Scientist: The target is a glutaredoxin domain-containing protein from Candidatus Pacearchaeota: MKIALYSIPNCIHAEAFKIFLKKNNLPHKEIKINNENIHELRKLSFQDKISILKVTKSHGITIFTGFNEYSLNLNIIEHIKKYNPKIRT

The starting binder is a nanobody, numbered sequentially along its chain: QVQLVESGGGSVQAGGSLRLSCAASGYSLSNYNMGWFRQAPGKEREGVAALATRSGSTYYADSVKGRFTVSLDNAKNTVYLQMNSLKPEDTALYYCAAVDLGVITIDPRYGGLYWGQGTQVTVSA

Backbone model:
Amino acid sequence: MKIALYSIPNCIHAEAFKIFLKKNNLPHKEIKINNENIHELRKLSFQDKISILKVTKSHGITIFTGFNEYSLNLNIIEHIKKYNPKIRT
Amino acid sequence: QVQLVESGGGSVQAGGSLRLSCAASGYSLSNYNMGWFRQAPGKEREGVAALATRSGSTYYADSVKGRFTVSLDNAKNTVYLQMNSLKPEDTALYYCAAVDLGVITIDPRYGGLYWGQGTQVTVSA
Repeated sequence: MKIALYSIPNCIHAEAFKIFLKKNNLPHKEIKINNENIHELRKLSFQDKISILKVTKSHGITIFTGFNEYSLNLNIIEHIKKYNPKIRT
Repeated sequence: QVQLVESGGGSVQAGGSLRLSCAASGYSLSNYNMGWFRQAPGKEREGVAALATRSGSTYYADSVKGRFTVSLDNAKNTVYLQMNSLKPEDTALYYCAAVDLGVITIDPRYGGLYWGQGTQVTVSA
């Protein structure tokens, strides 16, 4: 499982994502959004105002637009419970 | 709750085309994002395509890119999967699924998916 945070500067959703990831000991890559790479955010989420979390698993990709703990638990925490922390590197 | 009914499955020879439909009742599909998934015999369910219903943007699994197209007809409250250049490996039970607007996914293990019952597609060599 690979986790990438596309963070917009001063975005409360980006901070909430980071708090969630830290609380659950989940390593991630952070891609800080600026004028040179904002097109990547648009391509993934079809908007440019809200930070996103991209979760890549062997079964597919899930993109969360904005922080929602319930949706993240269903995707990430349930996966870890089923497949053990060994997916961490 | 969203109720989804797939239709349009059938048998076709390799190289042929089919169009699947996913009709929703009781809810507007514009309030959900949508996905198409499939399960071949003896295999795990896999993601095929996703649609962000409000922007019209789409995502496809690499195995179907350039061959499959997802679309939405808001007036009929129906999502379509146009399948062209079909191959025997496309043989599967095809499902549509709905998900909250904040989520775009082709991950069949996401617990927030609301599933249809499936329609069979069989592609002969």

Where do they meet?

Colleague: The binder's CDR3 runs along a target strand, pairing backbones with Ile61, Ile63 and Thr65. It also reaches the target's Lys57, His59, Leu74, Asn75 and Tyr83, while CDR2 rests on the target's Phe46. All structures and outcomes here are computed, and none is measured. Each step is compared with the reference, the best design so far.

Scientist: What does glycine in place of the binder's Ile106 do?

Colleague: Predicted affinity is far lower, with no reliable pose. Ile106 pairs with the target's Ile61 through its backbone. Glycine could too, but its flexibility may unsettle the strand.

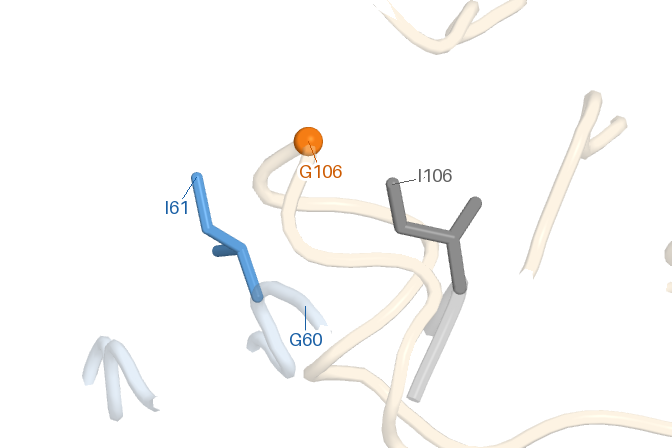
Glycine in place of Ile106, overlaid on the earlier pose near Gly60 and Ile61, with the old side chain gray, the new residue orange and the target blue. The close-ups each come from a single predicted structure, whose polar contacts are dashed; the text follows the consensus of the predictions, so the two can differ.

Scientist: And proline in place of Ile106?

Colleague: Computed binding drops sharply, and the model cannot place the binder confidently. Proline lacks a backbone NH and restricts the chain, which probably spoils pairing with the target's Ile61.

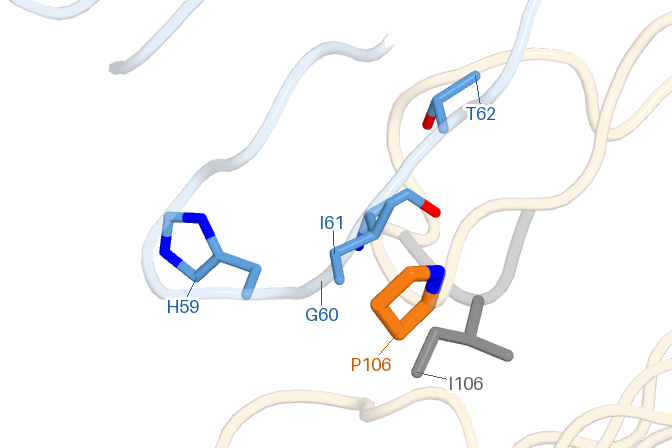
Proline in place of Ile106, overlaid on the earlier pose beside target residues His59 to Thr62.

Scientist: What about threonine in place of the binder's Gly102, with methionine in place of Thr105?

Colleague: The pair comes out far behind in the prediction, its pose uncertain. In the reference, Gly102 pairs with the target's Thr65, and Thr105 hydrogen-bonds to its Ile61 backbone and Thr62. Methionine lacks threonine's hydroxyl, but either change could be responsible.

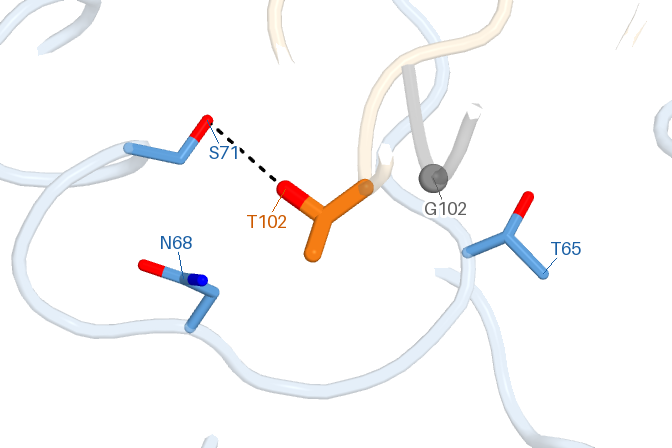
Threonine in place of Gly102, with the target's Thr65, Asn68 and Ser71.

Scientist: Suppose the binder has aspartate in place of Gly102 and methionine in place of Ile106?

Colleague: Predicted affinity is higher, and this becomes the reference. Both positions keep their backbone pairing, and Asp102 adds hydrogen bonds to the target's Asn68 and Ser71. Meanwhile the binder's Asp107 loses its salt bridge to the target's Lys57. The new bonds may explain the gain, though the two changes cannot be separated.

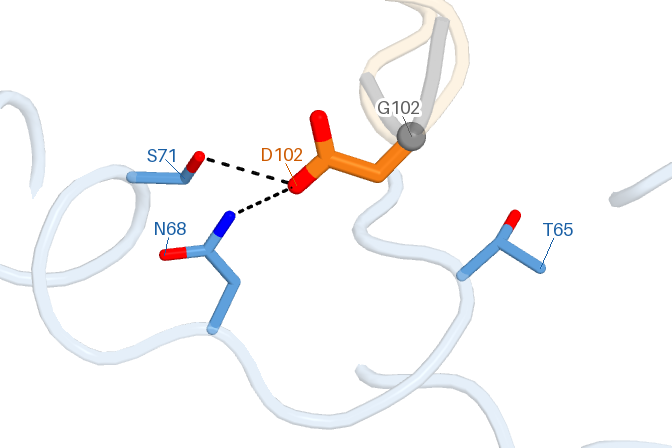
Aspartate in place of Gly102, with the target's Thr65, Asn68 and Ser71.

Scientist: How about arginine in place of the binder's Asp107, with glycine in place of Arg109?

Colleague: That design is much less likely to bind, by the model, and has no dependable pose. Both original residues lie against the target's His59, with Arg109 also hydrogen-bonding to it. Glycine removes that side chain, while arginine at 107 puts positive charge near the target's Lys57. Either might hurt.

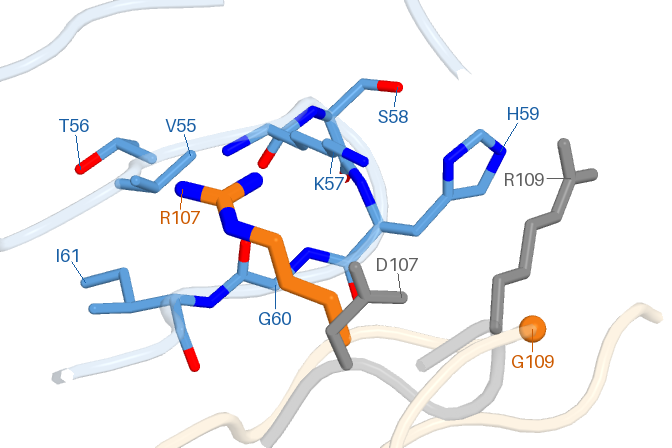
Arginine in place of Asp107 and glycine in place of Arg109, overlaid on the earlier pose along target residues Val55 to Ile61.

Scientist: And arginine in place of the binder's Pro108, with leucine in place of Tyr110?

Colleague: Computed binding goes down steeply. Arginine touches the target's His59, as proline does. Tyr110 covers the target's Phe64, Leu74 and Asn75, whereas leucine reaches only Thr62 and Asn75. The lost hydrophobic contact is a plausible cause, though losing proline's rigidity could contribute.

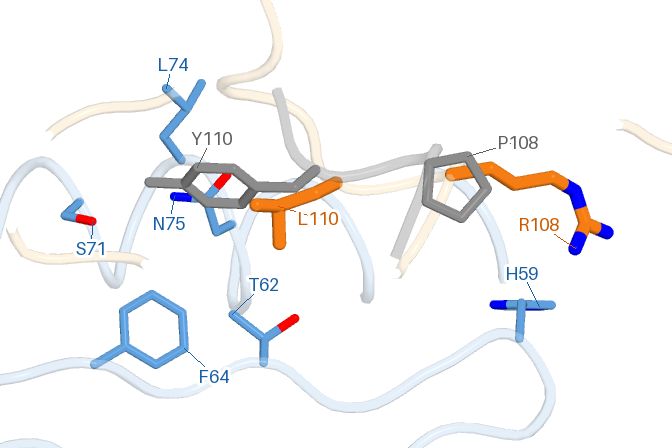
Leucine in place of Tyr110 and arginine in place of Pro108, with the target's His59, Phe64, Leu74 and Asn75.

Scientist: In CDR2, what about glycine in place of Ser55?

Colleague: Predicted affinity is about the same, so the reference stays. Serine rests on the target's Phe46 and glycine only grazes it, suggesting that this contact contributes little.

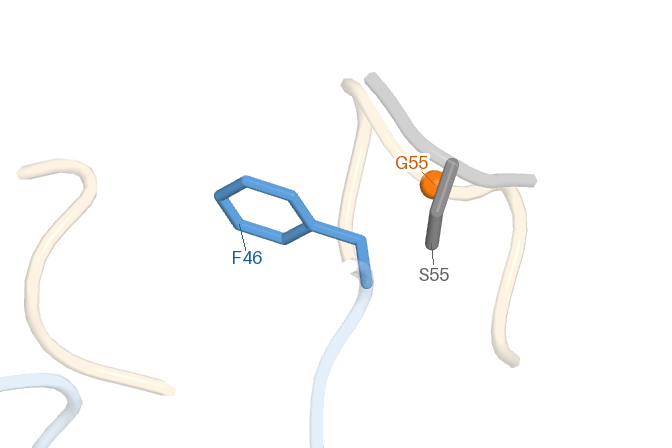
Glycine in place of Ser55, beside the target's Phe46.

Scientist: And arginine in place of the binder's Tyr59?

Colleague: It comes out ahead in the prediction and joins Asp102 and Met106 in the reference. Tyrosine touches the target's Leu44 and hydrogen-bonds to its backbone; arginine bonds to the backbones of both Lys43 and Leu44. A long, positive hydrogen-bond donor probably suits the carbonyls at this helix end. The binder's Arg109 also gains a bond to the target's Tyr83.

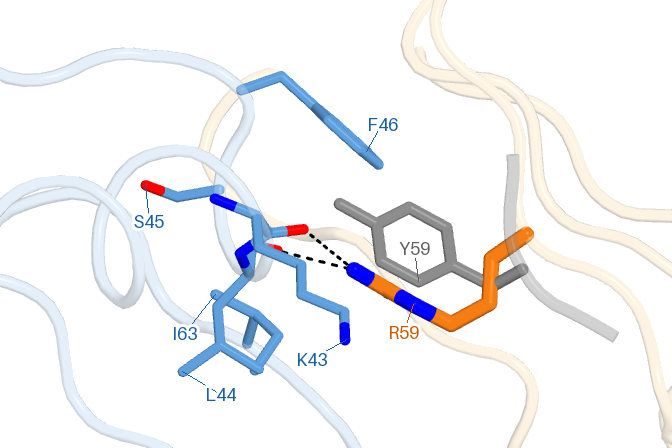
Arginine in place of Tyr59, with the target's Lys43, Leu44, Ser45, Phe46 and Ile63.

Scientist: What happens with tryptophan in place of the binder's Ile104 and asparagine in place of Tyr110?

Colleague: Predicted affinity is much lower. Tryptophan keeps the target's Phe46 contact and Ile63 pairing but loses Ser45, and the binder's Arg59 loses both backbone bonds. Asparagine hydrogen-bonds to the target's Thr62 and Asn75 but gives up Phe64 and Leu74. Bulk at 104, the missing ring at 110, or both could be the cause.

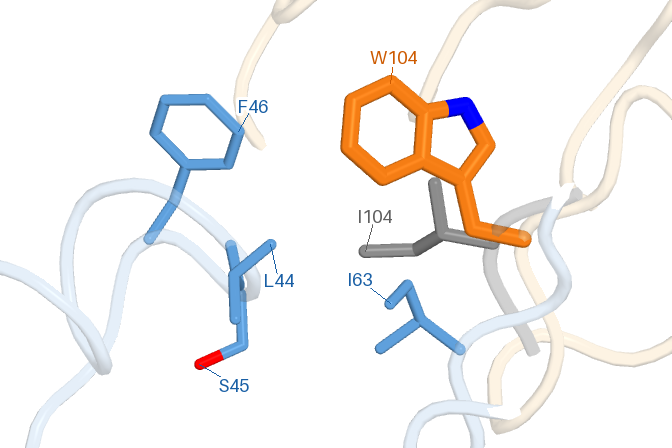
Tryptophan in place of Ile104, with the target's Leu44, Ser45, Phe46 and Ile63.

Scientist: What about just lysine in place of Tyr110?

Colleague: By the model, it is far less likely to bind. Lysine touches the target's Thr62 and Asn75, but loses Phe64, Leu74 and tyrosine's hydrogen bond to the Ser71 backbone. Leucine and asparagine also miss Phe64 and Leu74, so the aromatic ring seems to be what fits this patch.

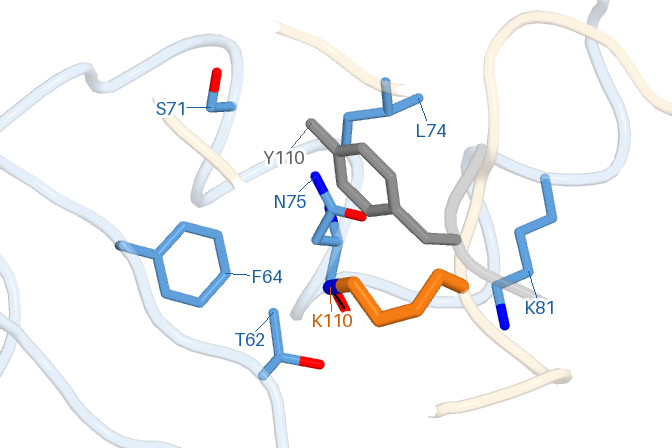
Lysine in place of Tyr110, with the target's Thr62, Phe64, Ser71, Leu74 and Asn75.

Scientist: And leucine in place of the binder's Val103?

Colleague: It falls far behind in the prediction. Leucine keeps valine's contact with the target's Phe64 and adds Thr62 and Ser71, but the binder's Tyr110 loses its hold on Phe64 and Ser71. The larger side chain appears to crowd out its neighbor.

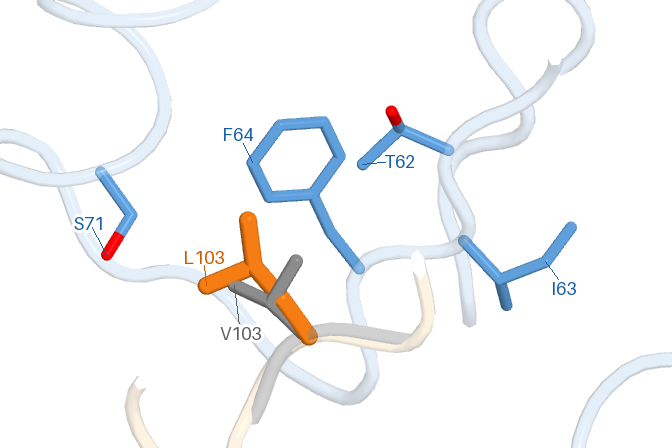
Leucine in place of Val103, with the target's Thr62, Ile63, Phe64 and Ser71.

Scientist: How does lysine in place of the binder's Asp102 fare?

Colleague: Computed binding goes down heavily, and the pose is unresolved. Besides pairing with the target's Thr65, aspartate nestles against Asn68 and hydrogen-bonds to Ser71. Lysine is longer and cannot accept that bond. Since glycine also gives a pose, the trouble may be its size or positive charge.

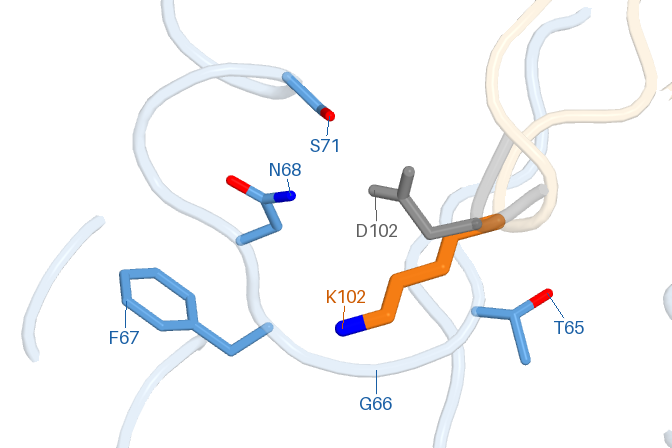
Lysine in place of Asp102, overlaid on the earlier pose near the target's Thr65, Asn68 and Ser71.

Scientist: And arginine in place of Asp107, on its own?

Colleague: Predicted affinity is far lower, with no trustworthy placement. So this change does harm even with the binder's Arg109 intact. Aspartate fits against the target's His59 and Gly60, where arginine may be too large or repelled by nearby Lys57.

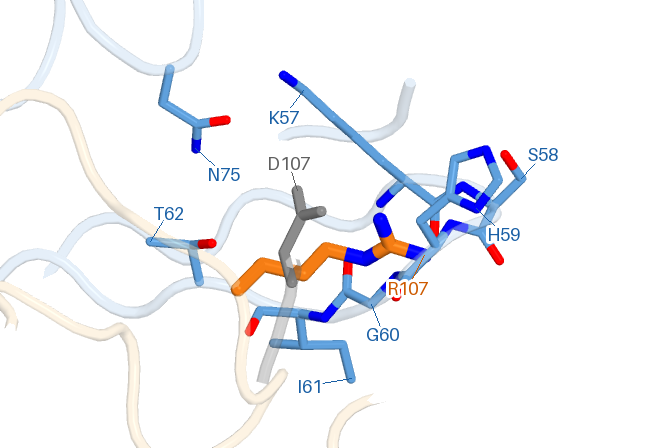
Arginine in place of Asp107, overlaid on the earlier pose near the target's Lys57, His59 and Gly60.

Scientist: What about glutamate in place of the binder's Arg109?

Colleague: It comes out level in the prediction, and the reference keeps arginine. Both hydrogen-bond to the target's His59 and Tyr83. Glutamate adds a salt bridge to the target's Lys82, but the binder's Tyr110 loses its bond to the target's Ser71. Reach and hydrogen bonding may matter more here than charge.

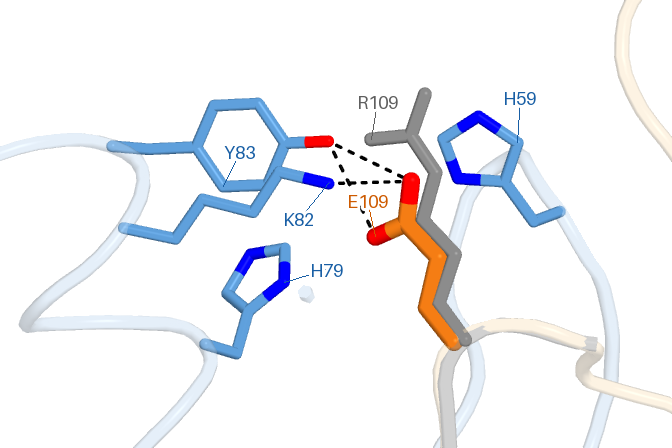
Glutamate in place of Arg109, with the target's His59, His79, Lys82 and Tyr83.

Scientist: And histidine in place of the binder's Ser57?

Colleague: Computed binding is essentially unchanged, so serine stays. Both rest on the target's Phe46, and the ring finds no new partner.

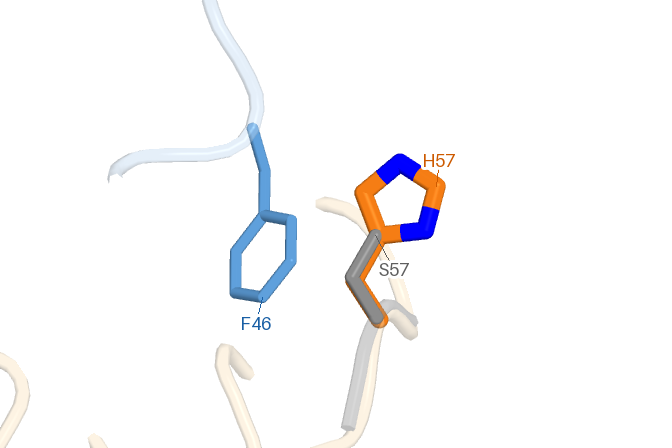
Histidine in place of Ser57, beside the target's Phe46.

Scientist: What about arginine in place of the binder's Met106, with asparagine in place of Asp107?

Colleague: The model rates this much less likely to bind and gives no convincing pose. In the reference, Met106 pairs with the target's Ile61, and Asp107 touches its His59 and Gly60. Together the changes make this stretch more positive, perhaps a poor match for the target's Lys57, but neither is isolated.

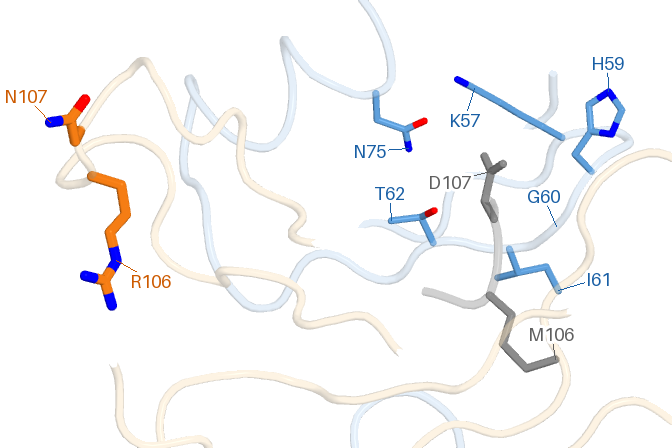
Asparagine in place of Asp107 and arginine in place of Met106, overlaid on the earlier pose near the target's Lys57, His59, Gly60 and Ile61.

Scientist: Which design is best overall?

Colleague: The one carrying Arg59, Asp102 and Met106. Its predicted affinity is far higher than the starting design's, and its interface is confidently modelled: QVQLVESGGGSVQAGGSLRLSCAASGYSLSNYNMGWFRQAPGKEREGVAALATRSGSTRYADSVKGRFTVSLDNAKNTVYLQMNSLKPEDTALYYCAAVDLDVITMDPRYGGLYWGQGTQVTVSA

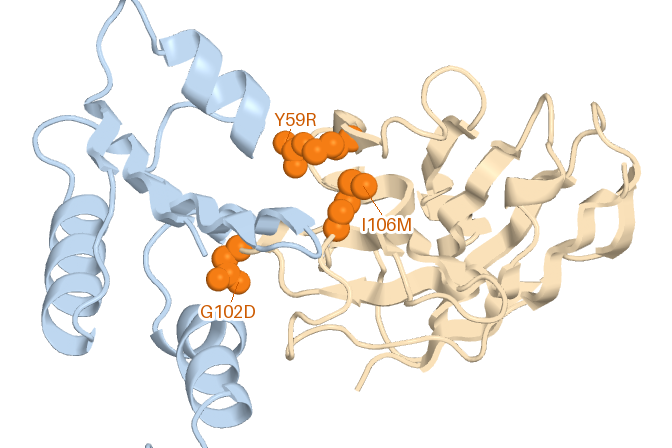
The whole final complex, with the target pale blue, the binder pale orange and the side chains that differ from the start as orange spheres.

Scientist: So what does this target want from a binder?

Colleague: The predictions favor a CDR3 whose positions 102, 104 and 106 pair backbones with the target's Thr65, Ile63 and Ile61. Along it, they favor aspartate at 102 by the target's Asn68 and Ser71, isoleucine or methionine at 106, and aspartate at 107. The target's Phe64 and Leu74 are best covered by tyrosine at binder position 110, with a compact valine at 103 leaving it room. In CDR2, arginine at 59 suits the target's Lys43 and Leu44 backbone. Binder positions 55, 57 and 109 tolerate the alternatives tried.

The predictions argue against glycine or proline at binder position 106, long positive side chains at 102 or 107, extra bulk at 103, and giving up the ring at 110.